Side-chain preferences of an antibody interface with YozC

The only tryptophan of YozC, an uncharacterized protein from Bacillus subtilis, lay in a helix near the N-terminus. Together with nearby strands and loops rich in aromatic residues, this helix formed the target site for an antibody Fv. All structures and binding changes described here were computed predictions, and none was checked by experiment.

The target sequence was: MIHKNWLEKETIKKVKCVQTNAKKYIVNRVLTPGKEYEVKNETEEFLFVVDNTNKVGGYYKEYFEEM

The starting antibody was: VH: EVQLVESGGGLVQPGGSLRLSCAASGFYFEYAAMNWVRQAPGKGLEWVGEIESELDDYTTHYAESVKGRFTISRDDSKNSLYLQMNSLKTEDTAVYYCARLETWGGILAFLYEDIDPWGQGTTVTVSS VL: DIVMTQTPLSLSVTPGQPASISCKSSQSLLYGNGNSYLNWVLQKPGQSPQRLIYEASNRDSGVPDRFSGSGSGTDFTLKISRVEAEDVGVYYCMQLLGKHTFGQGTKLEIK

In silico complex, binder last:
Amino acid sequence: MIHKNWLEKETIKKVKCVQTNAKKYIVNRVLTPGKEYEVKNETEEFLFVVDNTNKVGGYYKEYFEEM
Amino acid sequence: EVQLVESGGGLVQPGGSLRLSCAASGFYFEYAAMNWVRQAPGKGLEWVGEIESELDDYTTHYAESVKGRFTISRDDSKNSLYLQMNSLKTEDTAVYYCARLETWGGILAFLYEDIDPWGQGTTVTVSS
Amino acid sequence: DIVMTQTPLSLSVTPGQPASISCKSSQSLLYGNGNSYLNWVLQKPGQSPQRLIYEASNRDSGVPDRFSGSGSGTDFTLKISRVEAEDVGVYYCMQLLGKHTFGQGTKLEIK
Repeated sequence: MIHKNWLEKETIKKVKCVQTNAKKYIVNRVLTPGKEYEVKNETEEFLFVVDNTNKVGGYYKEYFEEM
Repeated sequence: EVQLVESGGGLVQPGGSLRLSCAASGFYFEYAAMNWVRQAPGKGLEWVGEIESELDDYTTHYAESVKGRFTISRDDSKNSLYLQMNSLKTEDTAVYYCARLETWGGILAFLYEDIDPWGQGTTVTVSS
Repeated sequence: DIVMTQTPLSLSVTPGQPASISCKSSQSLLYGNGNSYLNWVLQKPGQSPQRLIYEASNRDSGVPDRFSGSGSGTDFTLKISRVEAEDVGVYYCMQLLGKHTFGQGTKLEIK
């Protein structure tokens, strides 16, 4: 129930996607540069955001900038 | 490669205790909710319980048939999942599987997390 | 607890013929994003279970396209368009919305 529980979780912050090609992984199918995303959780390595598929996904922080 | 390997099964008397272990590799274990599922001889699959990741405060949930008798724990530094079984009954006789049942999104799904692995199982026999 | 009901509990199929398995949940498995939290799992003889279908209709990697899942909410179907000998085993639906529960299983055999 981890990802669906986080869909209903209070949004911690918003971030803007600034690139989709970092750390060997291209994520242009699920993130769009220039688009804002709601962060539902955060670890040292990842931001967990509601992505273009309307599911919570974990992404490296290099894809985003703070708002 | 994603792997889950259960151990610790054996023969135990009713009222006894047993501790099962599950060694995980090849995925971000620390982000995964982990599950125990059992299968009595000749029967279907029965969910035993789950433990959530540290991100959800290691919250546990149990099937009513084991609640109060079984305890799930994990040690993320060892990529290990545990099942402590107390007050065992003959109906607890089963093959016990550890499993990652839920799908992740994002990079975690793109890497190794889009595979929903099951271990090979370990057999628990509760008999006089 | 969400009850999962499979029909039939046993199937005997001539090779090359289709097979269909129904799974019904006691409550809707839809969640806020429109996904149905329903997986199909196959346990071949002497093996651990393995996922075939996730979120009602998505095939796992390596699963042949003769397997298809459909349905939403409370009523779900797994279809095998042309059964092969390697498809024998027990098929389970399972829900992941609440405390996870399985259907009773459907044993598929070759006639």

Residues were numbered sequentially along each chain. Initially, heavy-chain W104 in CDR-H3 lay against target I2, H3, W6 and F48, heavy-chain I107 sat among the target's tyrosines, and the light chain met target K4, E8, N54 and K55. Each design was made from, and compared with, the best so far, called the reference.

Heavy-chain E102→K + T103→N + I107→P ranked level with the reference and was not kept. The pose shifted, and the asparagine hydrogen-bonded to the backbone of target M1 and I2. Proline, which has no amide hydrogen, lost the backbone bond to target G58 and exchanged target Y25 and F46 for V27.

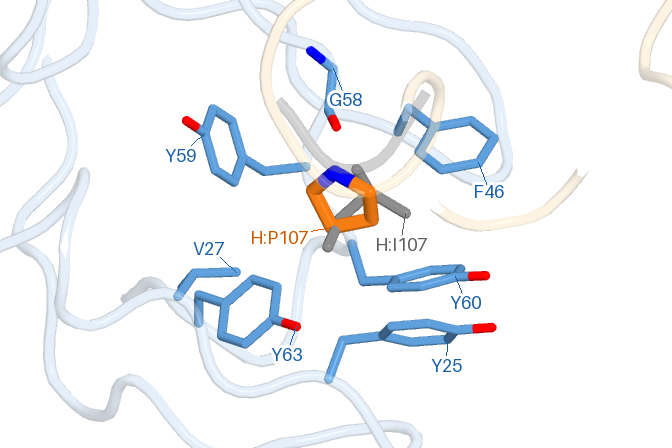
Heavy-chain I107→P near target Y25, V27 and Y59, with the old side chain gray, the new one orange and target residues blue. Each close-up shows one of several predicted models, with close polar atoms joined by dashes; the text goes by what most predictions agree on, which may be fewer bonds.

Light-chain G98→M in CDR-L3 left predicted binding essentially unchanged. Glycine had grazed target M1 and K4, and methionine merely brushed M1, so the added side chain apparently found little to rest against.

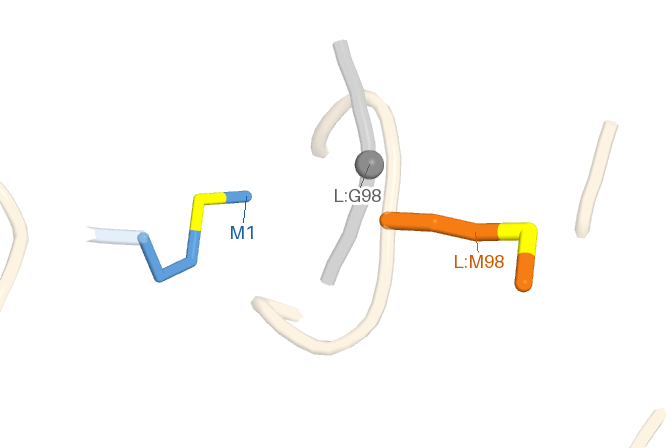
Light-chain G98→M beside target M1.

Heavy-chain T103→N + G106→Q + I107→W came out even, leaving the starting antibody as the reference. In a shifted pose, glutamine reached target H3, W6 and the V56 backbone, while tryptophan lay on target F46 and F48 but left the tyrosines. These gains and losses may have cancelled.

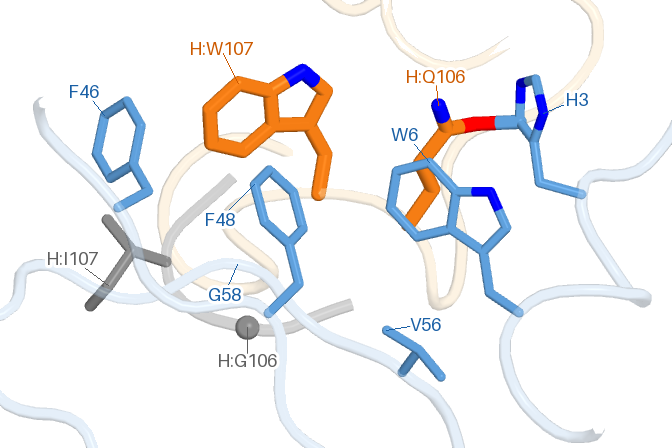
Heavy-chain G106→Q + I107→W near target H3, W6, F46 and F48, with the old binder laid onto the new pose.

Heavy-chain A33→Y + G105→T with light-chain L97→Y was predicted to strengthen binding and became the reference. Heavy-chain Y33 kept alanine's contact with target I2 while reaching M1 and hydrogen-bonding to N5. Where glycine had offered only backbone, threonine bonded to target D51 and leaned on K55. Light-chain Y97 retained a backbone bond to target K4. The new heavy-chain hydroxyls plausibly suited these polar partners, although no mutation was isolated.

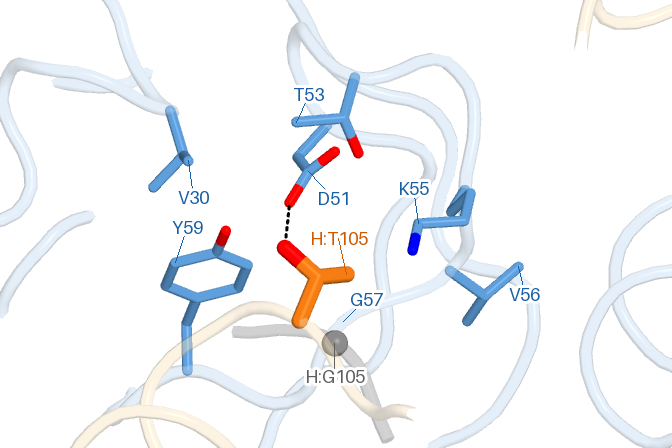
Heavy-chain G105→T among target D51, K55 and V56.

Light-chain Y31→W in CDR-L1 made no clear difference to the prediction and was set aside. Tyrosine had hydrogen-bonded to target E8 and touched K4 and L7. Tryptophan instead bonded to the target K4 backbone and covered K4, N5 and E8, seemingly an equivalent hold on the helix.

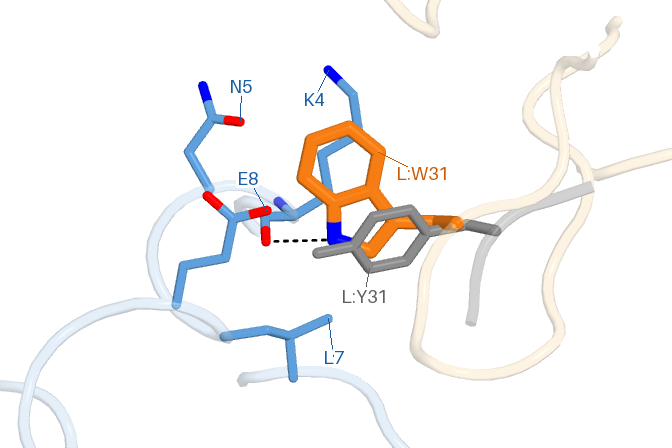
Light-chain Y31→W against target K4, N5, L7 and E8.

Heavy-chain I107→P, now made alone, ranked higher and was carried forward. Proline gave up target F46 and G58 but kept Y25, Y59, Y60 and Y63 and added V27, while heavy-chain W104 gained target W6 and V56. A compact, rigid ring may have seated the loop better among the tyrosines. Its earlier neutral showing had involved other mutations and a different reference.

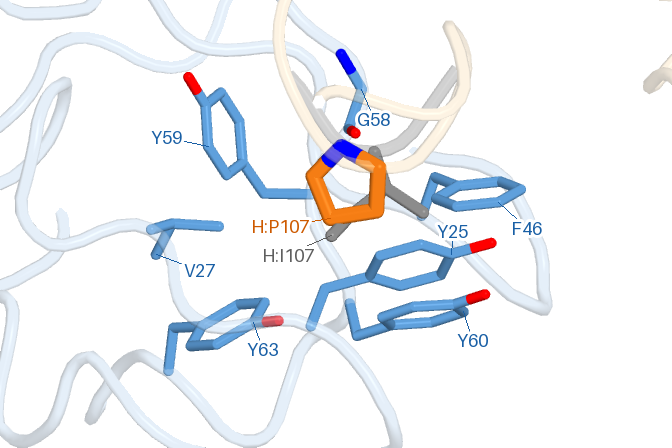
Heavy-chain I107→P among target Y25, V27, Y59, Y60 and Y63.

Predicted binding was far weaker with heavy-chain Y31→W + T103→L + W104→F + F110→M. Heavy-chain position 31 lost its hydrogen bond to target T43 and its packing against F46 and F48, and the smaller ring at heavy-chain 104 no longer reached target V56. Leucine found no stable partner, whereas methionine touched target Y25 and Y60. Disturbed aromatic packing was a likely cause, but could not be assigned to one mutation.

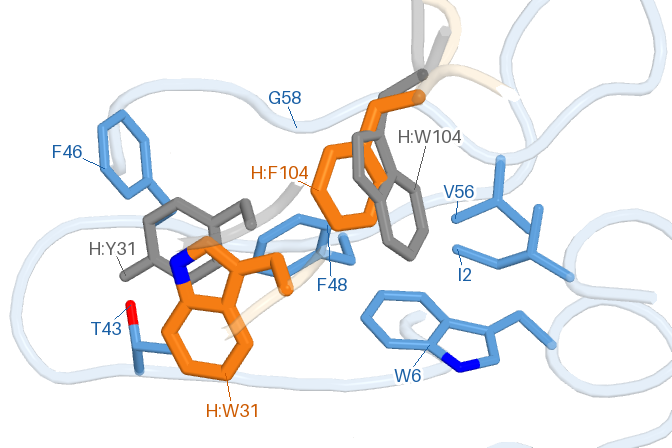
Heavy-chain Y31→W + W104→F near target W6, T43, F46 and F48.

Heavy-chain E102→S tied with the reference, which was retained. Glutamate had rested on target M1 and I2 and bonded to the I2 backbone, whereas serine made no lasting contact. Heavy-chain W47 and E52 picked up target M1, perhaps compensating.

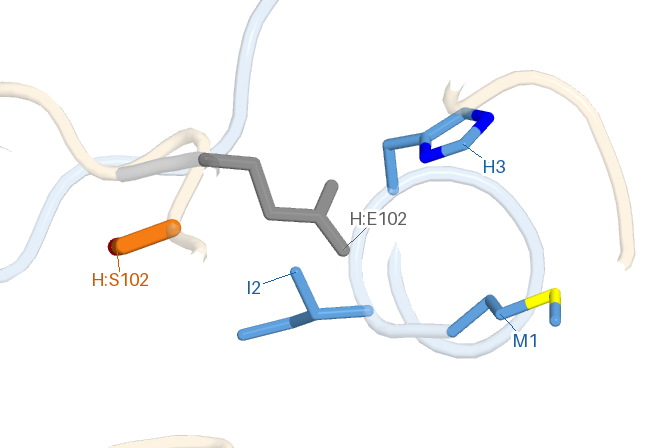
Heavy-chain E102→S beside target M1, I2 and H3.

Heavy-chain T103→N + E113→G with light-chain N35→Y + S36→N came out ahead in the prediction and became the reference. Light-chain N35 had only skimmed target T53 and K55, but the longer tyrosine bonded to the T53 backbone and lay against K55. Heavy-chain N103 gained a bond from its backbone to target H3. The other mutated positions stayed clear of the target, though indirect effects remained possible.

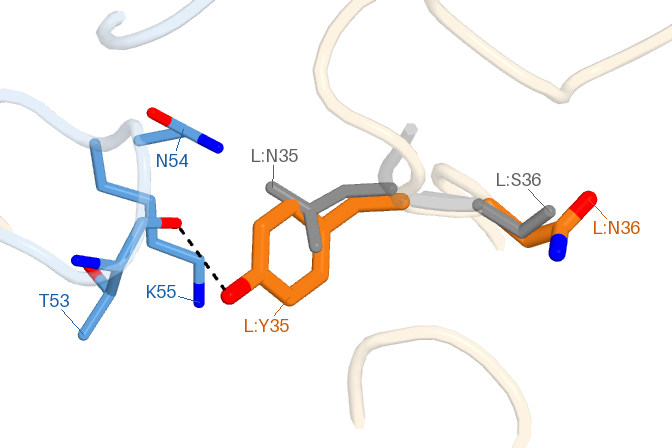
Light-chain N35→Y + S36→N near target T53, N54 and K55.

Heavy-chain Y33→A + E102→D + T105→S ranked lower. Alanine lost tyrosine's hydrogen bonds to target N5 and W6, and aspartate moved from target M1 and I2 to H3. Serine preserved the bond to target D51 but not the packing on K55. Shortening these side chains together may have loosened the hold on both helix and strand.

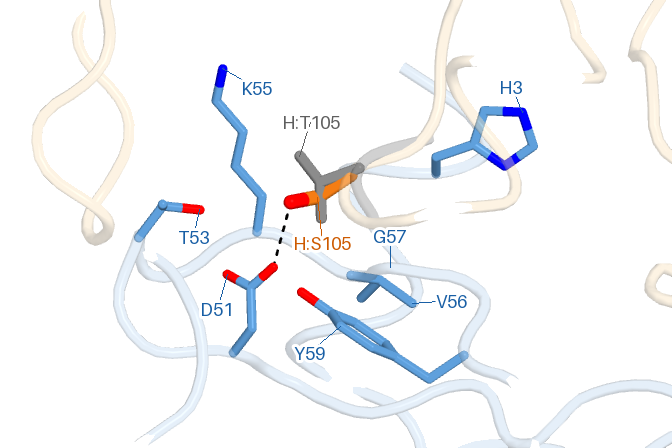
Heavy-chain T105→S near target D51, K55 and V56.

Heavy-chain S53→I + F110→Q + Y112→L was predicted to strengthen binding greatly and was adopted. Isoleucine made glancing contact with target W6, glutamine rested on target Y25 as phenylalanine had, and heavy-chain position 112 remained off the interface. Elsewhere, heavy-chain L111 moved from target Y25 to F46, and heavy-chain H61 met target M1. These modest changes did not explain so large a gain.

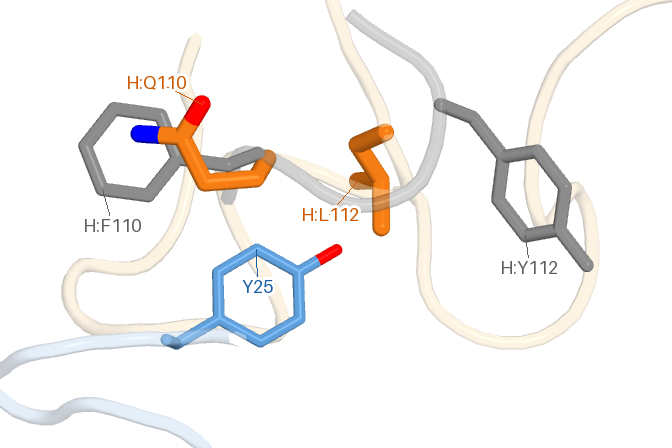
Heavy-chain F110→Q + Y112→L with target Y25.

Heavy-chain Y28→N + E102→Y with light-chain Y31→W came out behind in the prediction. Asparagine lost the CDR-H1 contact with target F46, the new tyrosine lost the bond to the target I2 backbone, and tryptophan relinquished target L7 and E8. Because the light-chain mutation had earlier been neutral alone, the heavy-chain changes or the combination seemed more likely responsible.

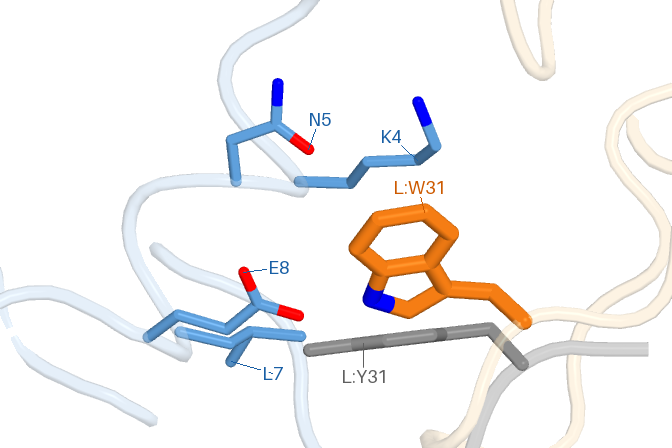
Light-chain Y31→W alongside target K4, N5, L7 and E8.

Heavy-chain E52→H + N103→S + Q110→D with light-chain Y97→E ranked about the same and was not retained. Histidine lost the hydrogen bond to target N5, but aspartate bonded to target Y25 and the new glutamate formed a salt bridge with target K4. Serine kept the bond to target H3, as suited an interaction made through the backbone.

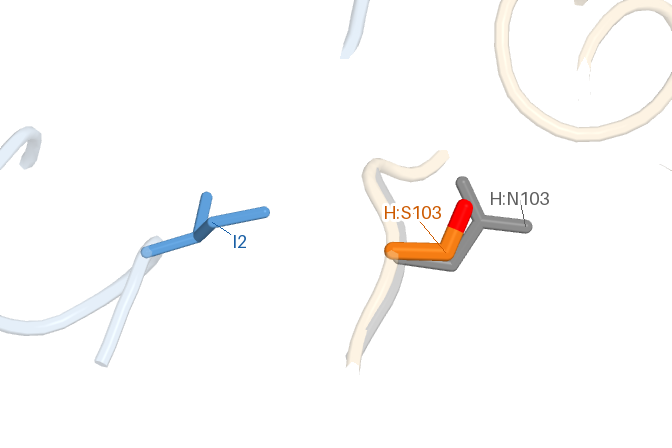
Heavy-chain N103→S beside target I2.

With heavy-chain P107→V, predicted binding held steady and the reference stood. Valine touched the same target tyrosines, lost V27 and restored the backbone bond to G58. A small hydrophobic side chain therefore seemed sufficient here, even without proline's ring.

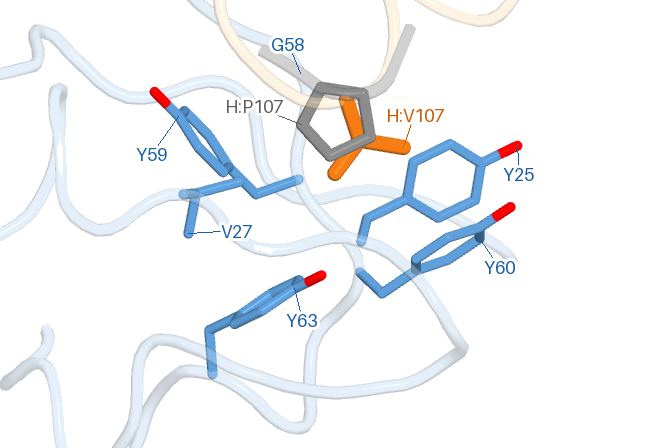
Heavy-chain P107→V among target Y25, V27, G58 and Y59.

Light-chain Y35→A was neutral in the prediction and was not adopted. Its contacts with target T53 and K55 disappeared, while light-chain N33 and E55 gained packing on target N54 and K55, respectively. The tyrosine thus appeared dispensable, despite having arrived in an improved design.

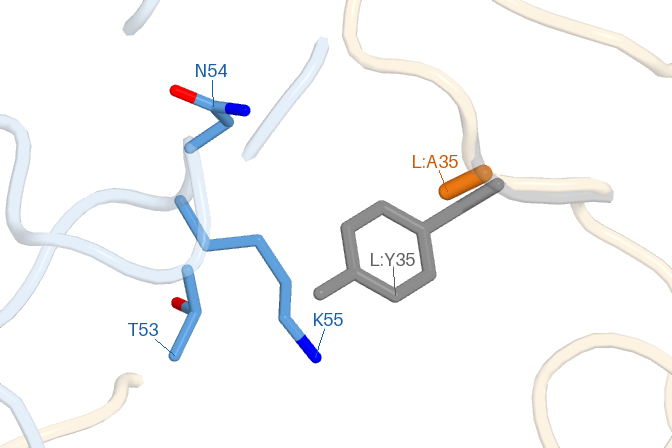
Light-chain Y35→A near target T53, N54 and K55.

Heavy-chain E102→T + W104→F + T105→G with light-chain Y35→N was predicted to weaken binding. Phenylalanine kept tryptophan's partners and asparagine still bonded to target T53, but heavy-chain T102 largely released the target's N-terminus. Glycine retained backbone pairing with target V56 and G58 while losing D51 and K55. Since heavy-chain 102 and light-chain 35 had each tolerated shortening, the lost hydroxyl at heavy-chain 105 or the smaller ring beside it was the likelier cause.

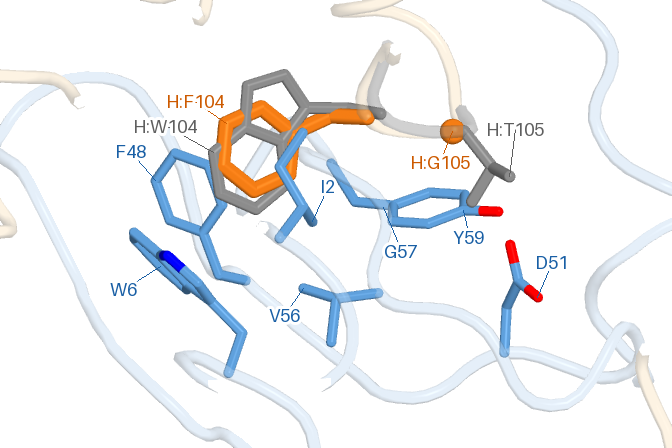
Heavy-chain W104→F + T105→G near target W6, F48, D51 and V56.

Heavy-chain D56→F with light-chain L96→W + K99→E ranked far lower. The CDR-H2 aspartate had hydrogen-bonded to target W6 and formed a salt bridge with K9, whereas phenylalanine could only lie against them and N5. Tryptophan reached target H3, glutamate scarcely met target M1, and heavy-chain T105 lost its backbone pairing with target V56. Both lost polar bonds and added CDR-L3 bulk may have contributed.

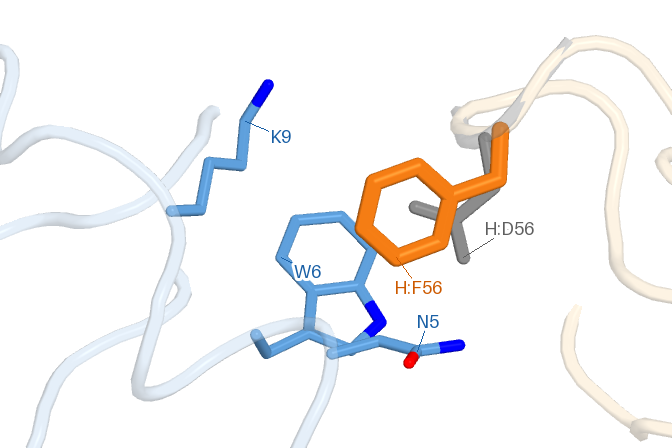
Heavy-chain D56→F against target N5, W6 and K9.

Heavy-chain Y33→G + E102→D + T105→S + P107→V came out level and did not replace the reference. Glycine lost the bond to target W6, and valine regained the one to target G58. Unlike in the similar design containing heavy-chain Y33→A, aspartate held target M1 and I2 while adding H3, and serine kept both target D51 and K55, which might account for the different outcome.

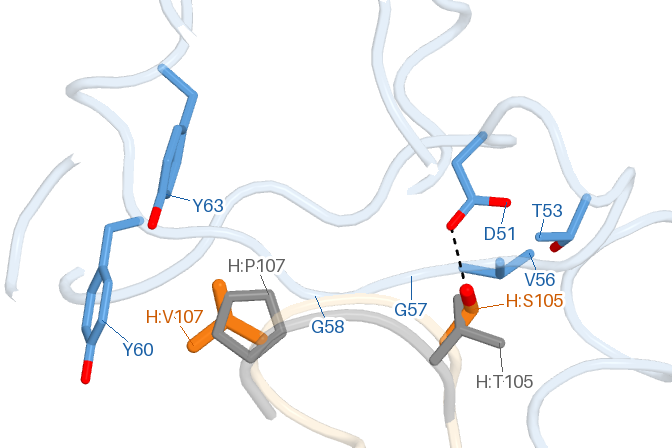
Heavy-chain T105→S + P107→V near target D51, G58, Y60 and Y63.

The best design overall was the one that introduced heavy-chain S53→I + F110→Q + Y112→L. It also carried heavy-chain A33→Y + T103→N + G105→T + I107→P + E113→G and light-chain N35→Y + S36→N + L97→Y. Its interface was modelled with confidence, and its predicted binding was far stronger than that of the starting antibody.

Its sequence was: VH: EVQLVESGGGLVQPGGSLRLSCAASGFYFEYAYMNWVRQAPGKGLEWVGEIEIELDDYTTHYAESVKGRFTISRDDSKNSLYLQMNSLKTEDTAVYYCARLENWTGPLAQLLGDIDPWGQGTTVTVSS VL: DIVMTQTPLSLSVTPGQPASISCKSSQSLLYGNGYNYLNWVLQKPGQSPQRLIYEASNRDSGVPDRFSGSGSGTDFTLKISRVEAEDVGVYYCMQLYGKHTFGQGTKLEIK

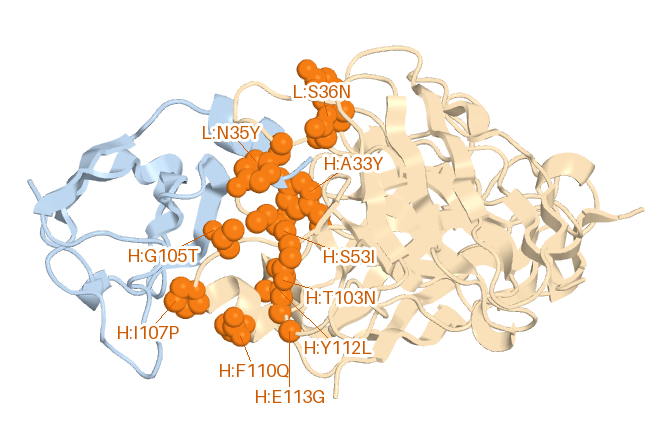
The final complex, with the target pale blue, the antibody pale orange and side chains differing from the start as orange spheres.

Taken together, the predictions favored a CDR-H3 that paired its backbone with target V56 and G58 and matched the surfaces on either side. This meant a large aromatic at heavy-chain 104 against target I2, W6 and F48, a small hydroxyl-bearing residue at heavy-chain 105 for target D51, and a compact hydrophobic residue at heavy-chain 107 among the target tyrosines. That last preference, for proline or valine, had the most direct support from single mutations. Around this core, the favored designs kept tyrosines at heavy-chain 28 and 31 against target F46, and aspartate at heavy-chain 56 beside target W6 and K9. Heavy-chain I53, Q110 and L112 were favored as a group, for reasons that remained unclear.

Single substitutions were tolerated at heavy-chain 102 and light-chain 31, 35 and 98, so a visible contact was not always a necessary one. The predictions disfavored combinations that reduced heavy-chain W104 to phenylalanine, replaced heavy-chain Y28 or Y31, stripped the hydroxyl from heavy-chain 105, or exchanged heavy-chain D56 for a hydrophobic ring while enlarging light-chain L96. Each of these cautions rested on mutations made together.